Good afternoon. We begin with the two proteins, each numbered sequentially along its own chain.

Target, a phage head-tail joining protein from an unclassified *Bradyrhizobium* (possibly one domain of it): MWTKSDLDKLDAAIATGASSVQFGSGDNAHRTEFRSLEQMLTIRRLIIADVYGTTSPVTYVSHTRD

Starting binder, a nanobody: QVQLVESGGGLVQPRGSLRLSCAASGFLSSIDSVSWYRQAPGKEREMVSTILIRNGVTNYSDSVKGRFTISRDNAKNTVYLHMNSLKPEDTAVYYCNADKGDENPWGQGTQVTVSS

Computed backbone of the complex, before any changes:
């Protein structure tokens, strides 16, 4: 699941022309290398869908126990 | 459905300038990003520049950095590509493309020809 922080990190990389972005935090942190701006925008669509298209008042937590 | 219409193409001399417009049907503020692409005859389409609408972040391909500027006017629902120091290799059909949720509309294209 993508977060607003992930979106901000991706947008910062787009602004600077960086091809590598560290997503997530703590134990879920991972680094992604992008081949192109076009690929970055493709991932950005997915991030926006998670952040703005699936948000509800109840936090969705698919990686943790209930 | 968001529709995009490009305009402003034409014939220009080397080192000349042009401004392309990409007009959106609806509010530009509802669009996540707008990108300009170009395709020269016999070549693959390539990304030229992108603007992220929410925060104004811009990016440019190496081939156009320092010569082209992408900008937006939310009141006119339009994204611009200001092209300066034009070269014959900039000759192409220029397209704008938007990301709006799960929609990715393309414009019909506008021809830019830089005489050699």
């Amino acid at each position: 699941m993508w977060t607003k922080s992930d979106l901000d990190k991706l947008d910062a990389a787009i602004a600077t022309g960086a091809s590598s972005v560290q997503f997530g935090s703590g134990d879920n942190a991972h680094r992604t290398e992008f081949r192109s701006l076009e690929q970055m925008l493709t991932i950005r669509r997915l991030i926006i869908a998670d952040v703005y298209g699936t948000t509800s008042p109840v936090t969705y937590v698919s990686h943790t126990r209930d | 459905q968001v529709q995009l219409v490009e305009s402003g193409g034409g014939l220009v001399q080397p080192r000349g300038s042009l401004r392309l417009s990409c007009a959106a049907s609806g509010f530009l503020s509802s669009i996540d990003s707008v990108s300009w692409y170009r395709q020269a005859p016999g070549k693959e389409r390539e990304m030229v520049s992108t603007i992220l609408i929410r925060n104004g972040v811009t990016n440019y391909s190496d081939s156009v950095k320092g010569r082209f500027t992408i900008s937006r006017d939310n009141a006119k629902n339009t994204v611009y590509l200001h092209m300066n120091s034009l070269k014959p290799e900039d000759t192409a059909v220029y397209y704008c493309n938007a990301d709006k949720g799960d929609e990715n509309p393309w414009g019909q294209g506008t021809q830019v020809t830089v005489s050699s």

The site was mostly helical. Leu37, Leu41, Ile14, Ala15 and Ile48 of the target gave it a greasy middle, while Asp11, Glu38, Arg44 and Arg45 supplied charge. On the binder, Leu52 and Val57 in CDR2 covered Ile14, with Thr50 against Leu41. The Asn55 side chain hydrogen-bonded to Asp11, and that of Asn59 to the backbone of Ile14. Framework residues Tyr37 and Met47 met Glu38. In CDR1, the backbone of Asp32 hydrogen-bonded to Arg44. In CDR3, Asp99 formed a salt bridge with Arg45.

Everything here, structures and verdicts alike, was computed from models of the two proteins together, not measured at the bench.

## Mutant 1: T58V

Thr58 sat late in CDR2, where it only grazed Ile14 and Ala15 of the target. The change swapped its hydroxyl for a methyl group at nearly the same size. It was predicted to be harmless, neither gaining nor losing noticeably, and the working design stayed as it was. Val58 grazed the same two residues, so there was probably too little contact here for the swap to matter.

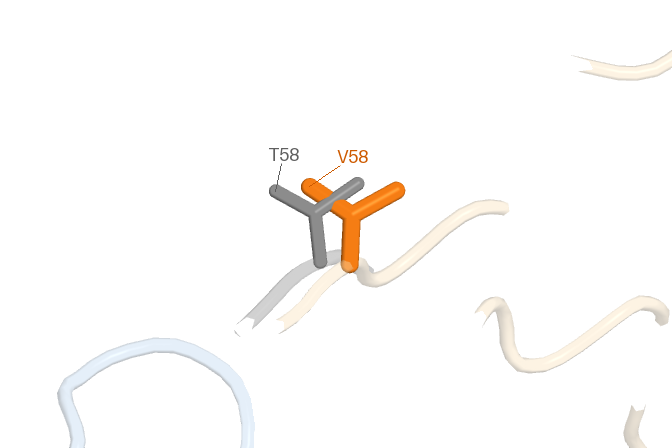
T58V, with the old side chain in gray and the new one in orange; no target residue (these are blue) is close enough to be drawn. These views use one predicted model apiece and draw its polar contacts as dashes; the discussion ignores those that don't recur across predictions.

## Mutant 2: N104F

Asn104, in CDR3, made only a marginal contact with the target's Arg45. The change put a large aromatic ring in its place. This mutant was predicted to bind worse than the working design, and it was dropped. Phe104 did lie against Arg45, but the hydrogen bond from Asp32's backbone to Arg44 disappeared. The likely reading is that the new contact did not repay the lost one.

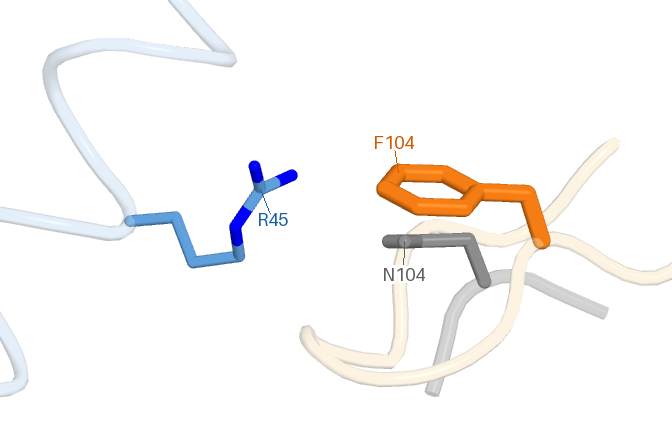
N104F beside Arg45 of the target.

## Mutant 3: D99F

Asp99, also in CDR3, held Arg45 through a salt bridge. The change gave up that negative charge for an aromatic ring. By the score, the mutant was superior to its parent, so Phe99 was carried forward. The ring rested on both Leu41 and Arg45. Presumably the greasy contact with Leu41, plus an aromatic face against the arginine, outweighed the lost charge pairing.

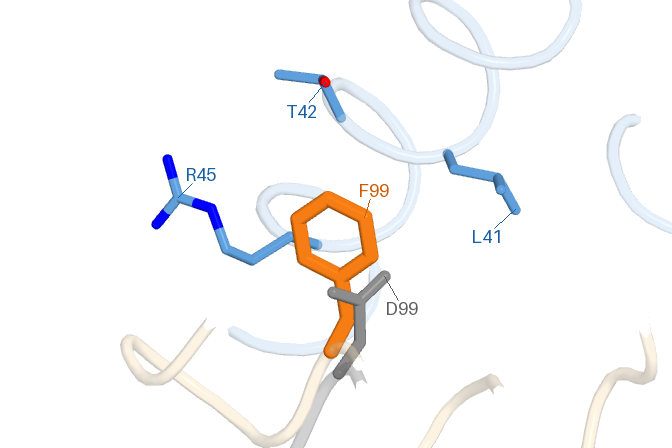
D99F, with Leu41, Thr42 and Arg45 of the target.

## Mutant 4: D32N + F99Y

Two changes came together. Asp32 in CDR1 hydrogen-bonded to Arg44 through its backbone and lay against Ile48; D32N removed its negative charge. Phe99 covered Leu41 and Arg45; F99Y added a hydroxyl to the ring. The pair was predicted to be very harmful, and the working design kept Asp32 and Phe99. The model settled on no reliable pose, so there were no new contacts to read. Losing a negative charge near Arg44 and putting a polar group near Leu41 could each have hurt, but the two were never separated.

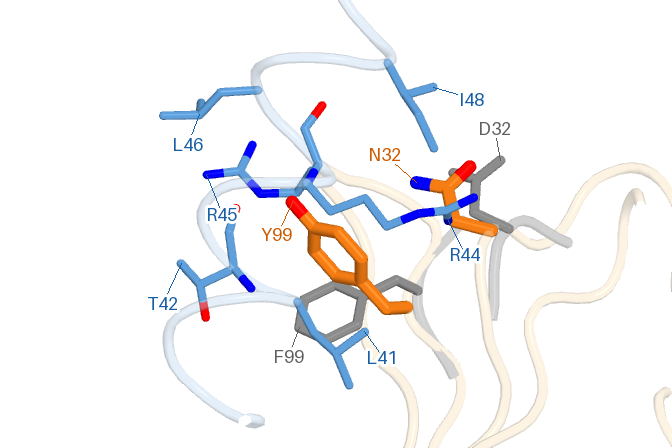
D32N and F99Y laid onto the earlier design's pose, near Leu41, Arg44, Arg45 and Ile48 of the target.

## Mutant 5: V57K

Val57 in CDR2 nestled against Ile14 and Ala15, a small greasy patch on the target. The change replaced it with a long, positively charged lysine. Affinity was expected to fall sharply, and Val57 stayed. No dependable pose emerged. As a single change, this one reads more plainly: a charged side chain was probably a poor match for an isoleucine and an alanine.

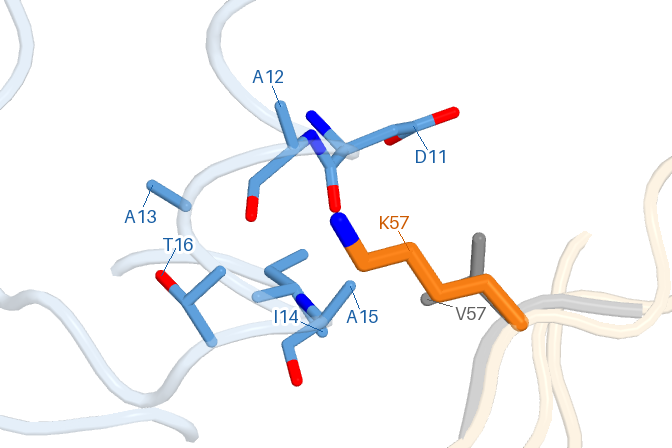
V57K laid onto the earlier design's pose, around Asp11, Ile14 and Ala15 of the target.

## Mutant 6: R54Y

Arg54, in CDR2, lay against the target's Tyr52. The change traded its long, charged chain for an aromatic ring. The mutant came out far inferior by the score, and Arg54 was retained. Again the model gave no trustworthy pose. Tyrosine can often sit well against another tyrosine, so the contacts alone do not explain the size of this drop.

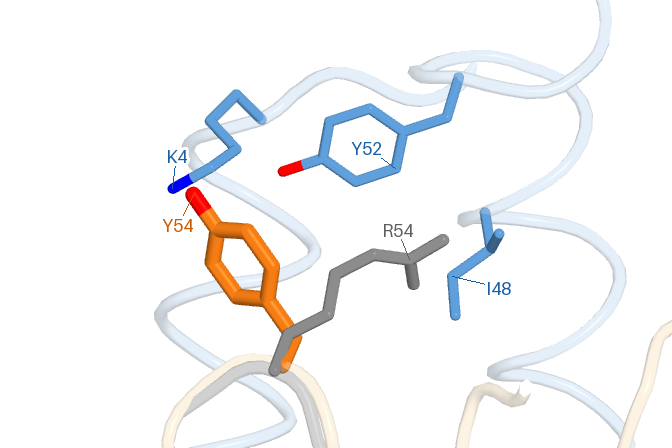
R54Y laid onto the earlier design's pose, near Lys4, Ile48 and Tyr52 of the target.

## Mutant 7: N55L + G101F

Asn55 in CDR2 hydrogen-bonded to Asp11 of the target, and N55L put a greasy side chain there. Gly101 in CDR3 had only a slight brush with Arg45, and G101F gave it a bulky ring. Together they were predicted to bind much worse, and neither was kept. The pose was not reliable. Leucine cannot replace asparagine's hydrogen bond, which may be part of the story, but the share owed to G101F is unknown.

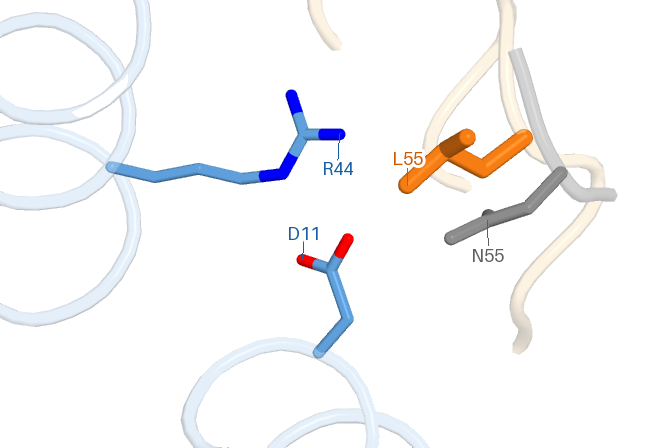
N55L, with Asp11 and Arg44 of the target.

## Mutant 8: F99M

Phe99 still covered Leu41 and Arg45. The change kept a greasy side chain but exchanged the flat ring for a flexible one. A large loss of affinity was expected, and Phe99 held its place. Here the binder shifted on the target: Met99 touched Leu41 and Thr42, but no longer Arg45. Greasiness alone was apparently not enough, and the aromatic ring seems to have mattered.

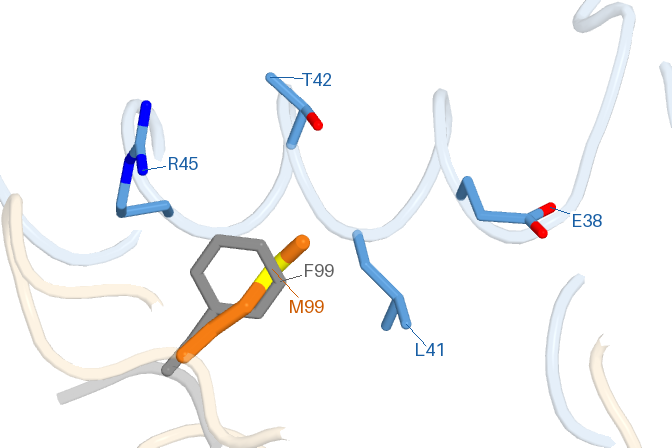
F99M, with Glu38, Leu41, Thr42 and Arg45 of the target.

## Mutant 9: L52Q + N55Y

Leu52 in CDR2 touched Asp11, Ile14 and Arg44 on the target; L52Q made it polar. Its neighbor Asn55 had the hydrogen bond to Asp11; N55Y replaced it with a large ring. This pair, too, was predicted to be severely harmful, so both original residues stayed. No firm pose was found. A polar glutamine probably suited Ile14 less well than leucine did, though the tyrosine may have done as much damage.

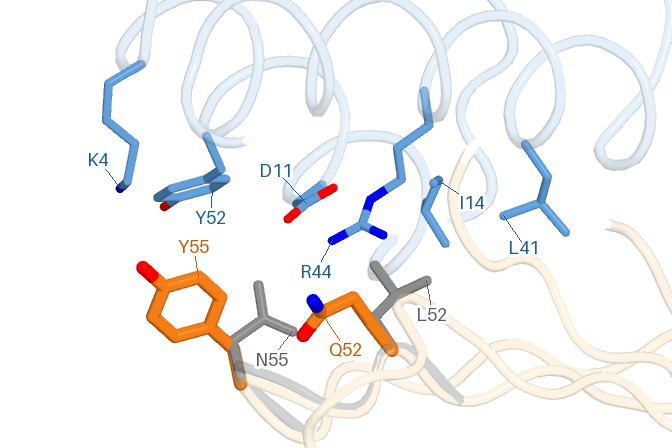
L52Q and N55Y laid onto the earlier design's pose, around Asp11, Ile14 and Arg44 of the target.

## Mutant 10: V34M + E103T

Neither old residue held a steady contact with the target. V34M lengthened a greasy side chain in CDR1, and E103T removed a negative charge from CDR3. Even so, the mutant ranked far below the working design, which went on unchanged. The model found no convincing pose. The contacts do not explain this result; the trouble may have lain within the binder itself.

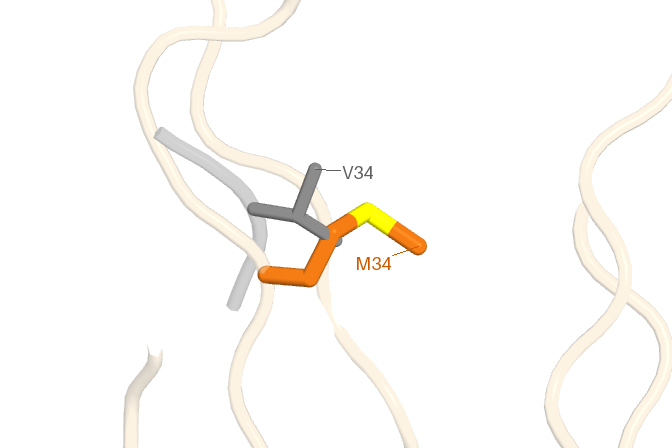
V34M, with no target residue close enough to be drawn.

## Mutant 11: S29I + S30L

Ser29 and Ser30 were neighbors in CDR1, and neither touched the target steadily. The two changes turned this small, polar pair into a greasy one. The mutant was expected to enhance affinity, and both changes were carried forward. Ile29 and Leu30 now rested on Val58 of the target, and Arg54 reached Pro57. Greasy side chains meeting a valine is a sensible explanation, although the two changes were not tested apart.

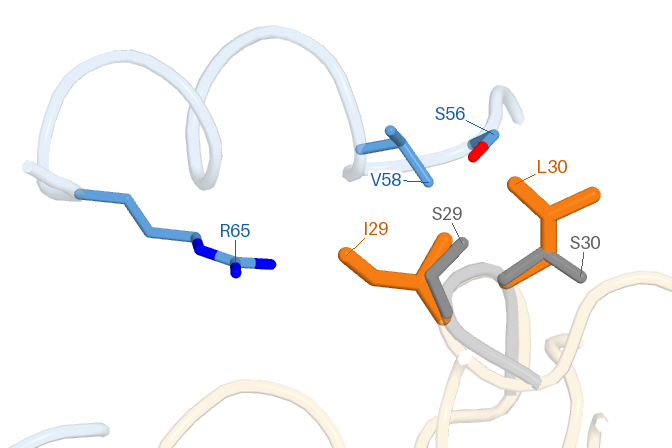
S29I and S30L, with the old binder laid onto the new pose, near Ser56, Val58 and Arg65 of the target.

## Mutant 12: G101T

Gly101 still only skimmed Arg45. The change gave this CDR3 position a branched side chain. It was predicted to bind worse, and the glycine remained. Thr101 skimmed Arg45 just as before, while contacts vanished elsewhere: Ile29 with Val58, Arg54 with Pro57, and the Asp32 backbone with Arg44. Glycine is unusually flexible, so threonine may have stiffened the loop and disturbed the fit at a distance.

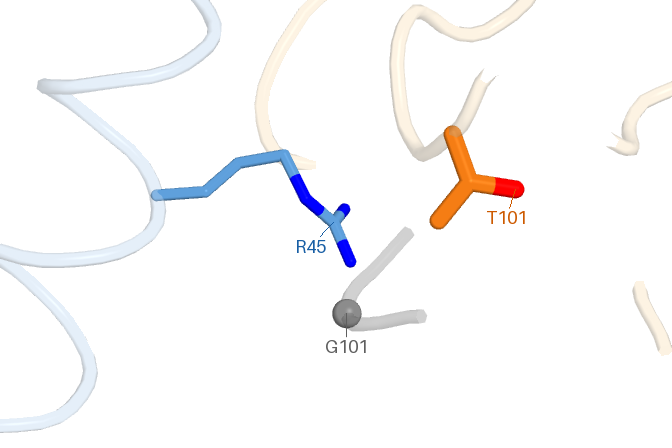
G101T, with the old binder laid onto the new pose, near Arg45 of the target.

## Mutant 13: L30W + R54L

Leu30 lay on the target's Val58, and L30W enlarged it to a double ring. Arg54 lay on Pro57, and R54L removed its charge and much of its length. By the score the pair was greatly inferior, and both were discarded. Trp30 kept Val58, but Leu54 lost Pro57 and merely brushed Arg44. Asp32 gained a salt bridge with Arg45 and Phe99 reached Thr42, yet Asp32 let go of Arg44 and Ile48, and Met47 of Glu38. The interface had evidently rearranged for the worse, and neither change can be blamed alone.

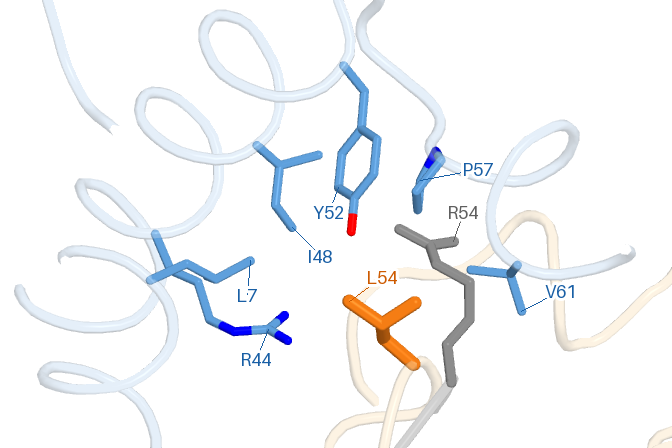
R54L, with Arg44, Ile48, Tyr52 and Pro57 of the target.

## Mutant 14: D32Y + R54E

Asp32 held Arg44 through its backbone and touched Ile48; D32Y gave it a neutral aromatic side chain. Arg54 touched Pro57; R54E reversed its charge. The outcome was predicted to be much worse, and the working design stood. No pose could be trusted. Removing a negative charge near Arg44 may have cost something, but the effect of R54E cannot be separated from it.

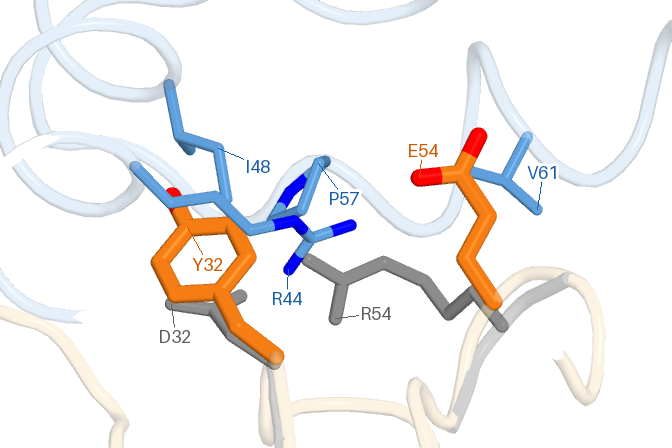
D32Y and R54E laid onto the earlier design's pose, near Arg44, Ile48 and Pro57 of the target.

## Mutant 15: L30I + S33L

Leu30 covered Val58, and L30I only moved the branch in its side chain. Ser33, also in CDR1, was just within reach of the target's Leu41, and S33L made it larger and greasy. The mutant was expected to reduce affinity greatly, and neither change was kept. It, too, lacked a dependable pose. L30I was mild on paper, so the added bulk of S33L is a natural suspect, but nothing here isolates it.

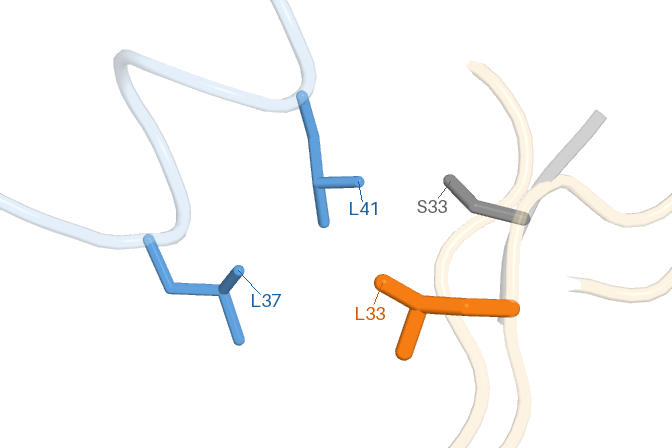
S33L, with Leu37 and Leu41 of the target.

## Mutant 16: L30S + V57A

L30S returned position 30, which had been touching Val58, to its original serine. V57A trimmed the valine that covered Ile14 and Ala15. The pair was predicted to be harmful, though not drastically so, and was set aside. Ser30 made no steady contact, and Ala57 just reached Ala15. Ile29 also lost Val58, and Arg54 lost Pro57. Less greasy surface on the target is the likely cause, shared in unknown proportion.

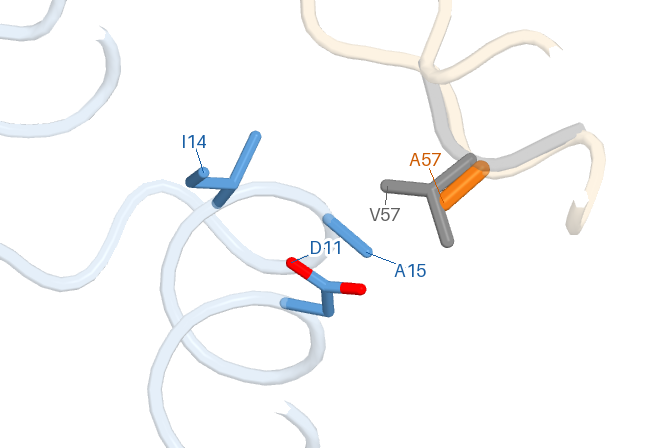
V57A, with Asp11, Ile14 and Ala15 of the target.

## Mutant 17: L52T + R54T

Leu52 touched Asp11, Ile14 and Arg44, while Arg54 touched Pro57. Both became threonine, which is shorter and more polar than leucine and lacks arginine's charge. The mutant scored far below the working design, and Leu52 and Arg54 were kept. The modeled pose was unreliable. Threonine offers less greasy surface to Ile14, a plausible part of the loss, but the changes came as a pair.

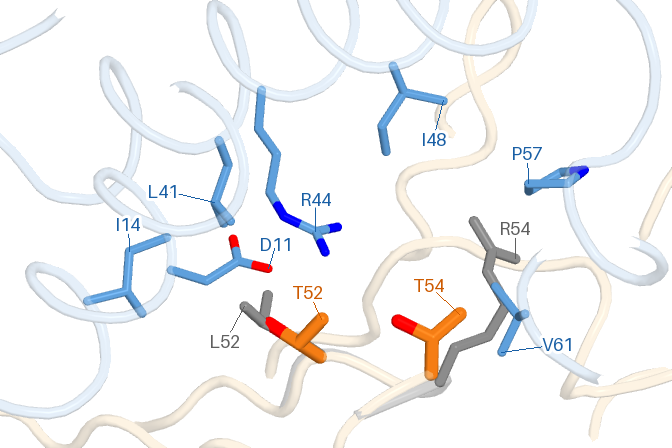
L52T and R54T laid onto the earlier design's pose, near Asp11, Ile14, Arg44 and Pro57 of the target.

## Mutant 18: T58V

This change had been seen before, but now the background carried Ile29, Leu30 and Phe99. Thr58 still grazed only Ile14 and Ala15. The predicted affinity was again essentially level, and Thr58 remained. Val58 of the binder made the same faint contacts, which fits a position at the margin of the interface.

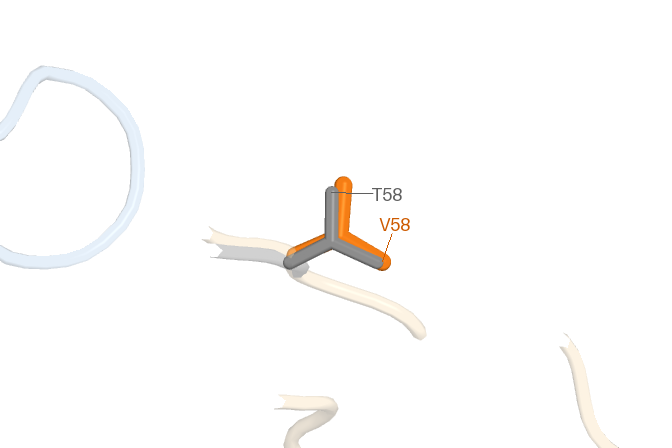
T58V in the later background, with no target residue close enough to be drawn.

## Where the design ended

The overall best was the starting nanobody with D99F, S29I and S30L: QVQLVESGGGLVQPRGSLRLSCAASGFLILIDSVSWYRQAPGKEREMVSTILIRNGVTNYSDSVKGRFTISRDNAKNTVYLHMNSLKPEDTAVYYCNAFKGDENPWGQGTQVTVSS

It was predicted to bind far better than the start, with a confident modeled interface. Besides the contacts already described, Asp102 formed a salt bridge with Arg45, the target residue Asp99 had held at the outset.

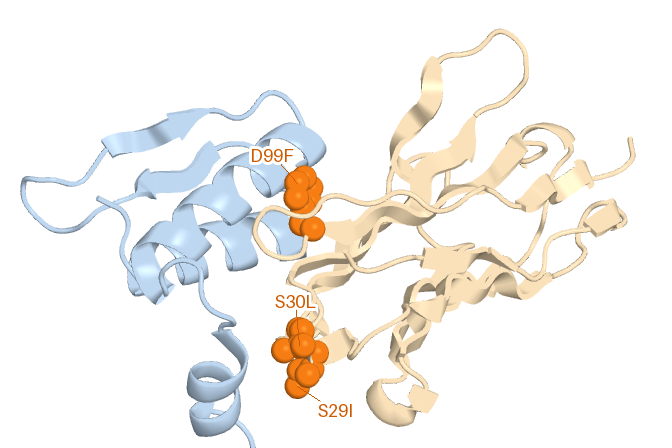
The whole final complex, with the target in pale blue, the binder in pale orange, and the changed side chains as orange spheres.

## What this target wants from a binder

The predictions favor a greasy core. Leu52 and Val57 should stay greasy to cover Ile14: lysine at 57 did badly on its own, and polar residues at 52 failed in two separate pairs. In CDR1, greasy residues at 29 and 30 suit Val58, though their shares are unknown.

Position 99 favors phenylalanine, which meets Leu41 and Arg45 together. Aspartate and methionine were both inferior there; tyrosine also failed, but only alongside D32N.

Polar contacts frame that core. Asn55 pairs with Asp11, and both mutants that replaced it did poorly, each with a second change. Asn59 holds the backbone of Ile14 and was never varied; nor were Tyr37, Met47 and Thr50. Asp32 is best kept, with the caution that it was changed only in pairs.

Arg54 is also worth keeping. Tyrosine failed there alone, and leucine, glutamate and threonine failed in company, for reasons the contacts do not fully show. In CDR3, the predictions advise against threonine at 101 and, judging from the starting background, phenylalanine at 104. Position 58 tolerates either threonine or valine, so it offers little to gain.

The broad lesson is to add greasy surface where the target is greasy and unclaimed, and to leave alone the residues that hold the pose.